Biochemist: The target is a lipocalin-like domain-containing protein from Bacteroidota.

Target sequence: MKNIKFFSAVFIAAIMLTSFQSCEKYPENPIISLVSRAERVSNTWKVDNYKLNGNDYTSLVSGYTETFTKEGAYSYDWGILSGTGTWAFENKDEEVRITGIDNQTTRTLYIVKLQEKEFWYYYLDGTDKHEFHMIEN

Starting minibinder: QEEEELEKELFNIIIEYLKKKAGFKEDDFNEDILKEIKNIAKILVNMPSKIAAKRVIKILEEEIKKQ

Predicted starting complex, target first:
């Protein structure tokens, strides 16, 4: 019997493989700049690390990307699953509120770190904490 | 309410998939593995919408029907 987390990743990845994801792009050494928070978040983000209640499930969501535009559009892509919504800053730019995900879901992202090539946030679902460390795709 | 129903449906269909496609037997589902499957279901109902979760359920149903 193999590591269940590795097995879980392989299981879900098989479902998602029909959409191709090229993966890698390391951030180069970014020069410190005076880029606004709105411009920093406006990017396409891929998952570097993900935890549910402190447990690492990165491999399950490694093909997941999110895109935010300066015009307030949000989209996600997870292989054959994709959709859209809108986003805005709230609470003095410490939170991102995404509304109308697939015309229904609203989610608040609590920003932990927002740099040109790194975007760390979490969101809550009842007592469950979902923590994402996103990097520029 | 709908989220809880979808999470339960995902939990059950993942177990069925593991039995039919991955060779799991009843005694392979100990408490630790069931906890992992529950965590996977919690992730899937939130990534990032209920519509996406329903599509995952449908995909798994179709995979289970394949020989």
């Amino acid at each position: 019997m193999k590591n269940i987390k590795f097995f879980s990743a392989v299981f879900i990845a098989a479902i998602m493989l029909t959409s191709f994801q090229s993966c890698e792009k390391y951030p180069e050494n970014p020069i410190i700049s005076l880029v606004s928070r709105a411009e920093r978040v406006s990017n396409t983000w891929k998952v570097d690390n993900y935890k549910l209640n402190g447990n690492d499930y990165t491999s399950l969501v490694s093909g997941y990307t999110e895109t935010f535009t300066k015009e307030g559009a949000y989209s996600y892509d997870w292989g054959i699953l994709s959709g859209t919504g809108t986003w805005a800053f709230e609470n003095k730019d410490e939170e991102v509120r995404i509304t109308g995900i697939d015309n229904q879901t609203t989610r608040t992202l609590y920003i932990v770190k927002l740099q040109e090539k790194e975007f760390w946030y979490y969101y809550l679902d009842g007592t469950d904490k979902h923590e994402f460390h996103m990097i520029e795709n | 309410q709908e989220e809880e129903e979808l999470e339960k449906e995902l939990f059950n269909i993942i177990i069925e998939y593991l039995k039919k496609k991955a060779g799991f037997k009843e005694d392979d589902f100990n408490e630790d593995i069931l906890k992992e499957i529950k965590n996977i279901a919690k992730i899937l109902v939130n990534m990032p919408s209920k519509i996406a979760a329903k599509r995952v359920i449908k995909i798994l149903e179709e995979e289970i029907k394949k020989q």

Structural biologist: All structures and binding changes here are computed predictions, not laboratory measurements.

Biochemist: The first trial puts Glu3Met and Asn39Trp into the binder. What happens?

Structural biologist: Predicted binding is much weaker, with no reliable pose. In the starting design, Asn39 on helix 2 lies against the target's Leu52 and hydrogen-bonds to its Tyr57, while Glu3 on helix 1 sits near the target's like-charged Asp125. Tryptophan may be too bulky, but either mutation could be responsible. The start remains the reference.

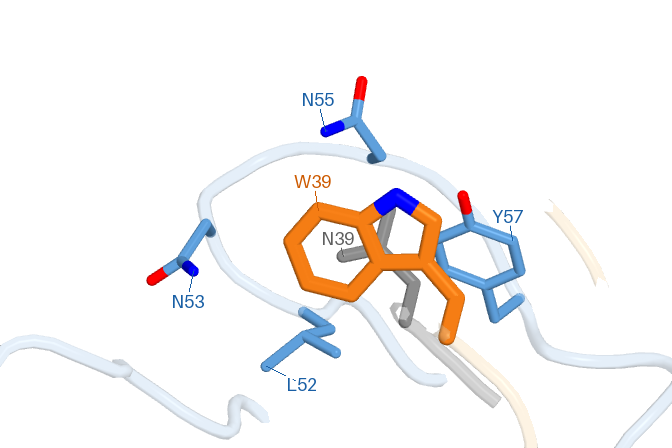
Asn39Trp near the target's Leu52, Asn55 and Tyr57, with the old side chain gray, the new one orange and target residues blue. In every panel, a dashed line is a polar contact in that particular model; some don't hold up in repeat predictions, and the text doesn't count them.

Biochemist: What about Tyr17Met with Lys50Asn?

Structural biologist: The pair is predicted to improve binding and becomes the reference. Tyr17 on helix 1 has no consistent contact, whereas methionine reaches the target's Phe11. Position 50 on helix 3 only grazes the target's Gln104 and Thr105 either way. The new hydrophobic contact may help, though its effect isn't isolated.

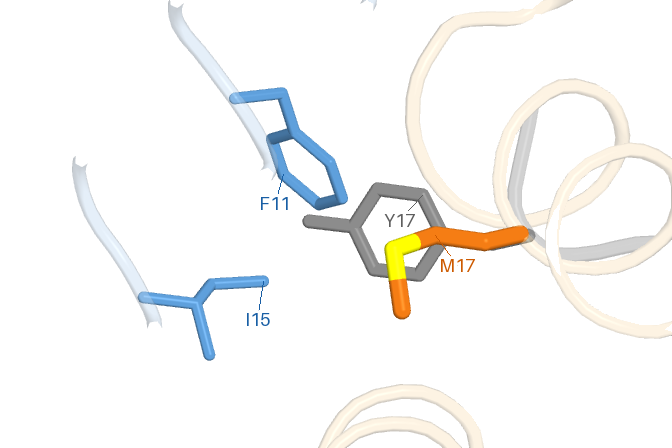
Tyr17Met beside the target's Phe11 and Ile15.

Biochemist: And Ile37Val, Pro48Val and Glu63Asp together?

Structural biologist: That is a far poorer predicted binder, and its placement is uncertain. In the reference, Ile37 touches the target's Ile4, and Glu63 its Ile15. Pro48, in the loop after helix 2, rests on the target's Tyr76 and makes a backbone hydrogen bond to its Arg107. Shorter side chains or a looser loop could each be costly.

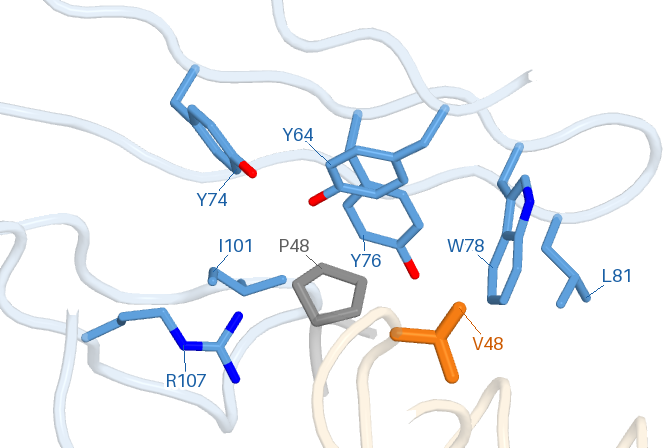
Pro48Val among the target's Tyr64, Tyr76, Trp78 and Arg107.

Biochemist: How do Ala22Glu, Met47Val and Val56Leu fare?

Structural biologist: Predicted binding is stronger, so all three enter the reference. At the end of helix 2, Val47 keeps methionine's contacts with the target's Tyr64 and Trp78, trading Val61 for Phe132. Position 56 goes from touching the target's Met16 to brushing its Leu81, and Glu22 finds no steady partner. A compact valine may suit that aromatic pocket, but the pose also shifts and the credit can't be divided.

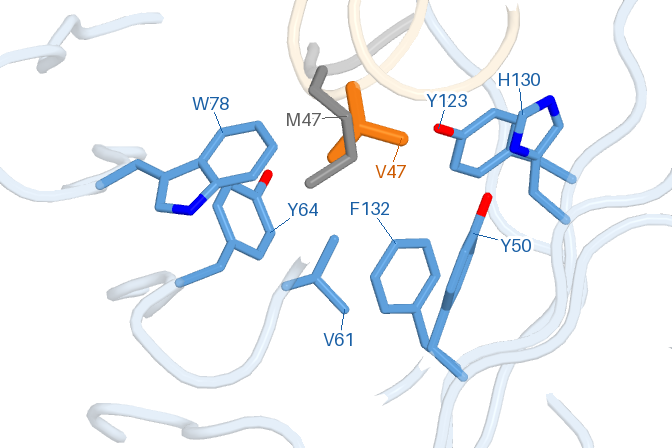
Met47Val with the target's Val61, Tyr64, Trp78 and Phe132.

Biochemist: What does Arg55Ile do on helix 3?

Structural biologist: It is predicted to impair binding greatly. Arginine hydrogen-bonds to the backbone of the target's Ser82, whereas isoleucine lies against its Leu81, and the binder moves. A short, branched hydrophobe seems a poor substitute for a long, charged side chain here.

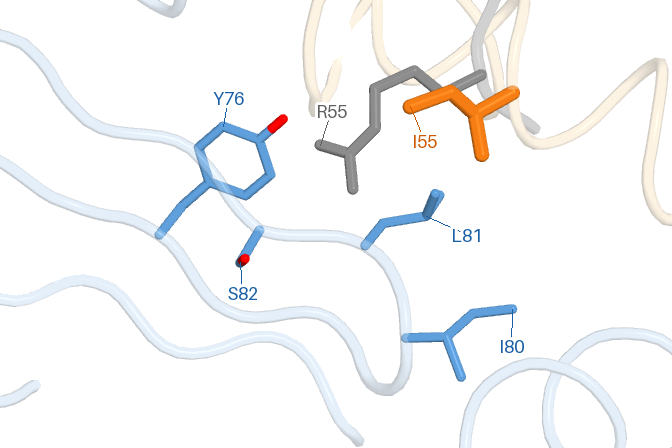
Arg55Ile near the target's Ile80, Leu81 and Ser82.

Biochemist: Suppose Arg55Glu comes with Glu3Lys?

Structural biologist: Predicted binding is weaker. Lys3 turns a likely repulsion into a salt bridge with the target's Asp125, but Glu55 loses the bond to its Ser82 and has no steady contact. Losing the arginine plausibly outweighs the new charge pair.

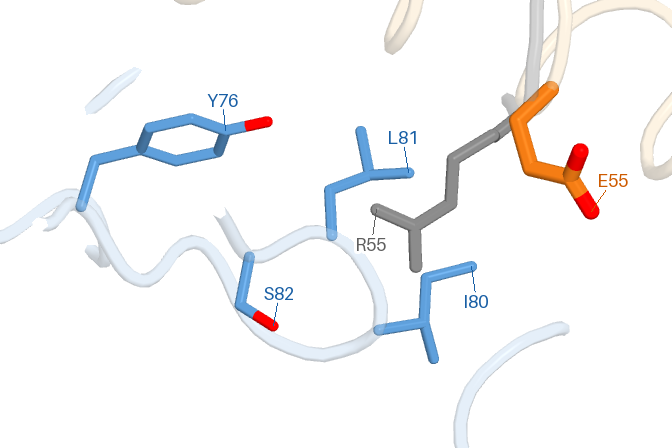
Arg55Glu beside the target's Ile80, Leu81 and Ser82.

Biochemist: What comes of Phe24Asp, Ile43Leu and Ser49His?

Structural biologist: They give a much poorer predicted binder with no dependable pose. The reference's Ile43 nestles among the target's Tyr50, Leu52, Tyr57 and Leu60, and its Ser49 hydrogen-bonds to the target's Asp102. Phe24 has no regular target contact, though a charge there could disturb the binder's fold. Any of the three might be to blame.

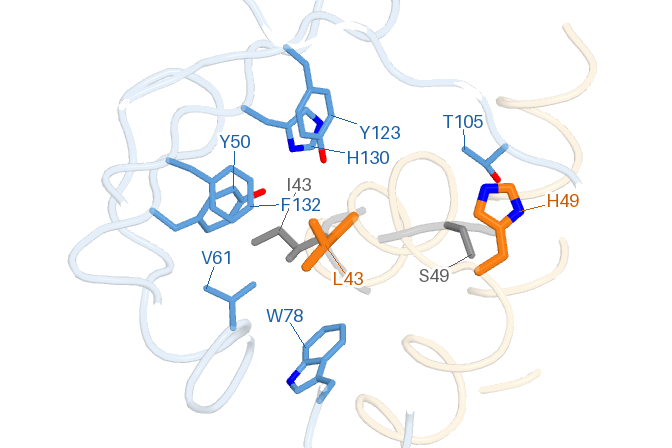
Ile43Leu and Ser49His with the target's Tyr50, Trp78, Thr105 and Phe132.

Biochemist: And Phe24Tyr with Asp32Leu?

Structural biologist: Predicted binding is essentially unchanged, and the reference stays. Neither position holds onto the target, before or after. The pose shifts and the binder's Asn46 loses hydrogen bonds to the target's Arg107 and Tyr123, suggesting those bonds are dispensable or compensated.

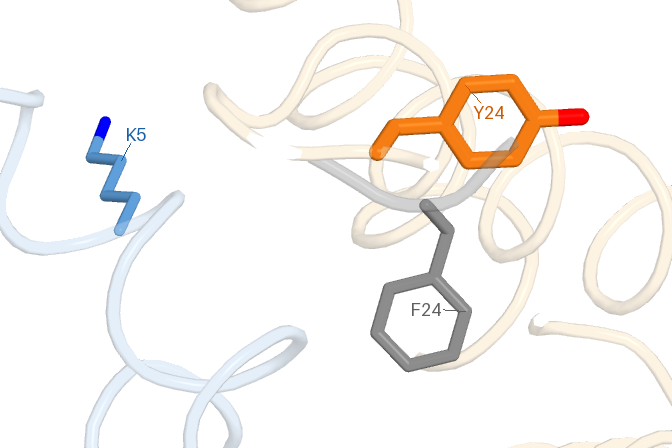
Phe24Tyr with the target's Lys5.

Biochemist: How about Glu36Met on helix 2?

Structural biologist: This mutation is predicted to impair binding. Glutamate accepts a hydrogen bond from the target's Tyr57, while methionine only skims that residue and the pose changes. The tyrosine hydroxyl probably favors a polar partner.

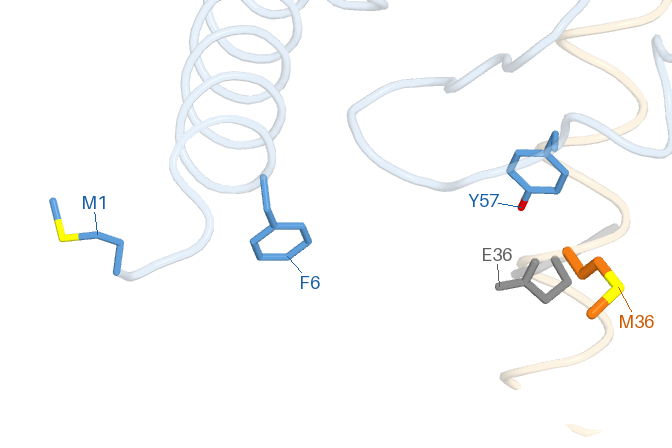
Glu36Met near the target's Met1, Phe6 and Tyr57.

Biochemist: Then Glu22Met with Val47Ala?

Structural biologist: The result is a poorer predicted binder. Met22 gains the target's Phe7 and Phe11 in a shifted pose, but Ala47 keeps only Trp78 of valine's three aromatic partners. Alanine may leave the pocket underfilled, although the two effects aren't separated.

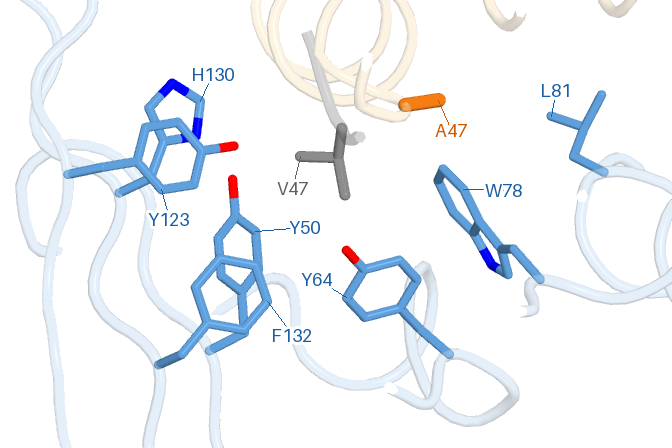
Val47Ala among the target's Tyr64, Trp78 and Phe132.

Biochemist: What does Val47Phe do?

Structural biologist: Predicted binding is weaker. Phenylalanine keeps valine's partners and adds the target's Val61, but the neighboring binder residue Asn46 loses hydrogen bonds to the target's Arg107, Tyr123 and Asp125. The ring may crowd the site, so I infer that this pocket prefers a moderate size.

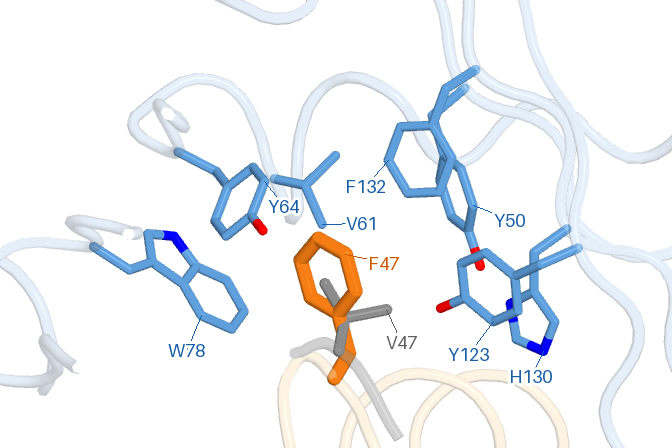
Val47Phe with the target's Val61, Tyr64, Trp78 and Phe132.

Biochemist: And Asn46Gly, next door?

Structural biologist: It is predicted to improve binding and joins the reference. Asparagine's side chain bonds to the target's Arg107, Tyr123 and Asp125. Glycine gives that up and uses its backbone to bond to Arg107 and Tyr123. The pose shifts, and the binder's Val47 gains contact with the target's Tyr50 and a backbone bond to Arg107. Removing the side chain probably lets the end of the helix settle more snugly.

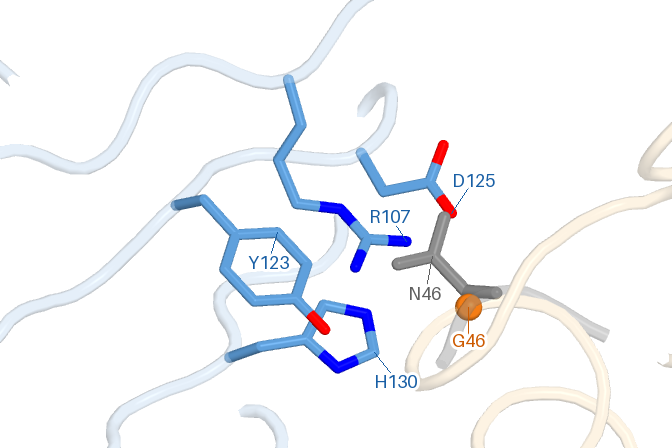
Asn46Gly beside the target's Arg107, Tyr123, Asp125 and His130.

Biochemist: What follows from Pro48Phe?

Structural biologist: Predicted binding is far weaker. Phenylalanine retains proline's contacts with the target's Tyr76, Trp78 and Arg107 and adds Tyr64 and Leu81, while the binder's Val47 loses Trp78. The contacts alone hardly explain so large a drop. Proline's rigidity may be what shapes this loop.

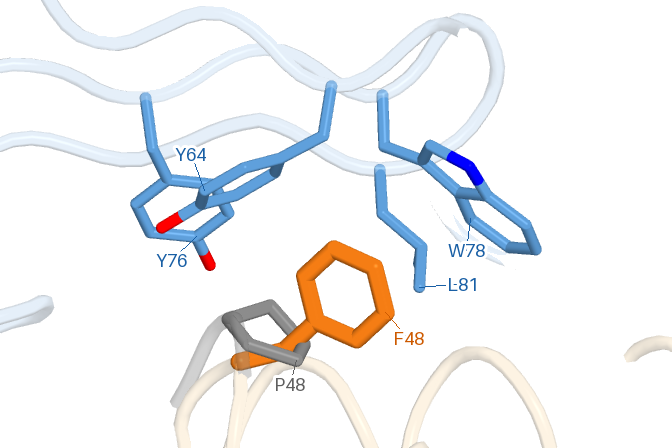
Pro48Phe among the target's Tyr64, Tyr76, Trp78 and Leu81.

Biochemist: How does Arg55Lys compare?

Structural biologist: Predicted binding is about the same, so the reference keeps arginine. Lysine gives up backbone bonds to the target's Ile80 and Ser82 and lies on its Leu81. Isoleucine touches Leu81 too, so length and positive charge may matter more than those particular bonds.

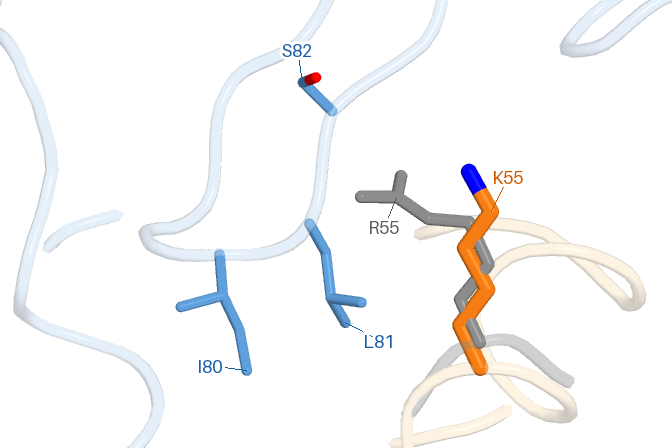
Arg55Lys near the target's Ile80, Leu81 and Ser82.

Biochemist: What if Pro48Phe is paired with Ala52Asp?

Structural biologist: That is predicted to impair binding severely. Where alanine on helix 3 makes only glancing contact, Asp52 hydrogen-bonds to the target's Tyr76. However, Phe48 lacks the backbone bond to its Arg107, and Gly46 loses the one to its Tyr123. The aspartate doesn't rescue the proline replacement.

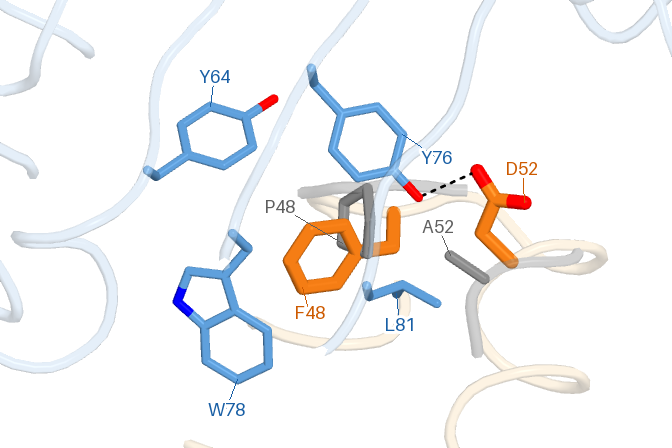
Pro48Phe and Ala52Asp with the target's Tyr64, Tyr76, Trp78 and Leu81.

Biochemist: And Glu7Lys with Phe24Tyr?

Structural biologist: Predicted binding is much weaker, with no trustworthy pose. The reference's Glu7 sits near the target's Asp125 and Asp128, so lysine would seem complementary, and Phe24 merely brushes the target's Met1 and Phe6. These contacts don't explain the result. Phe24Tyr is tolerated in an earlier combination, which casts suspicion on Glu7Lys without proving it responsible.

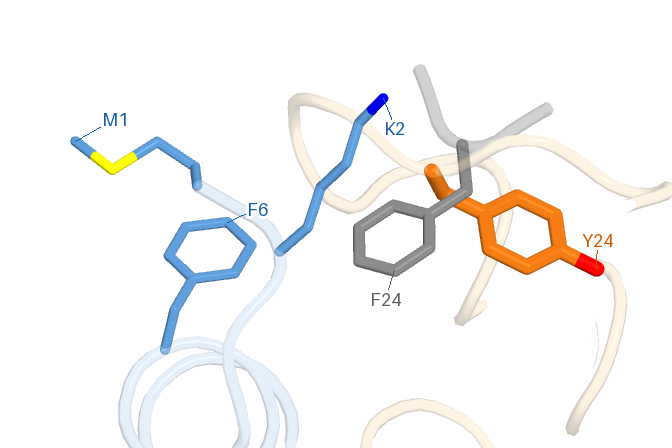
Phe24Tyr, laid onto the earlier design's pose, near the target's Met1, Lys2 and Phe6.

Biochemist: Which design comes out best overall?

Structural biologist: The one carrying Tyr17Met, Ala22Glu, Asn46Gly, Met47Val, Lys50Asn and Val56Leu. Its predicted binding is far stronger than the start's, and its interface is modelled with confidence.

Its sequence: QEEEELEKELFNIIIEMLKKKEGFKEDDFNEDILKEIKNIAKILVGVPSNIAAKRLIKILEEEIKKQ

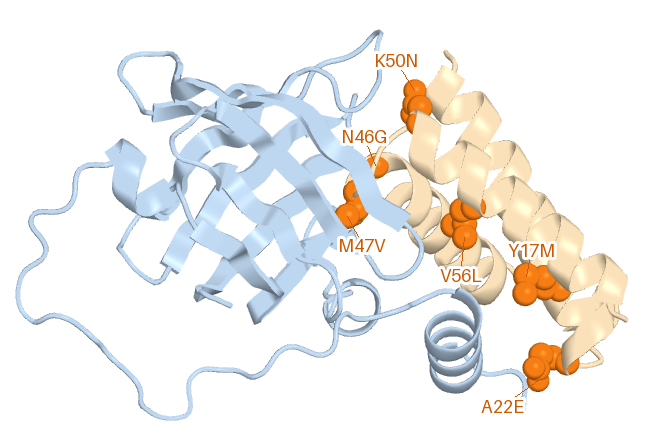
The whole final complex, with the target pale blue, the binder pale orange and side chains that differ from the start as orange spheres.

Biochemist: So what does this target want from a binder?

Structural biologist: The predictions favor an interface carried by helix 2 and the following loop. The binder's Ile40, Ile43 and Leu44 supply hydrophobic packing, Glu36 and Asn39 hydrogen-bond to the target's Tyr57, and Lys42 pairs with its Asp128. Glycine at 46, a mid-sized hydrophobe such as valine at 47 and proline at 48 fit beside the target's aromatic pocket while offering their backbone to its Arg107. Position 55 favors arginine or lysine, and hydrophobic residues on helices 1 and 3 cover the target's Phe7, Phe11, Ile15 and Ile80.

The predictions argue against aromatic bulk at 47 or 48, methionine at 36 and isoleucine at 55. Variants that shrink 47 to alanine, or reverse the charge at 3 or 7, also fare worse, though only in combinations. Extra contacts alone don't ensure stronger predicted binding here.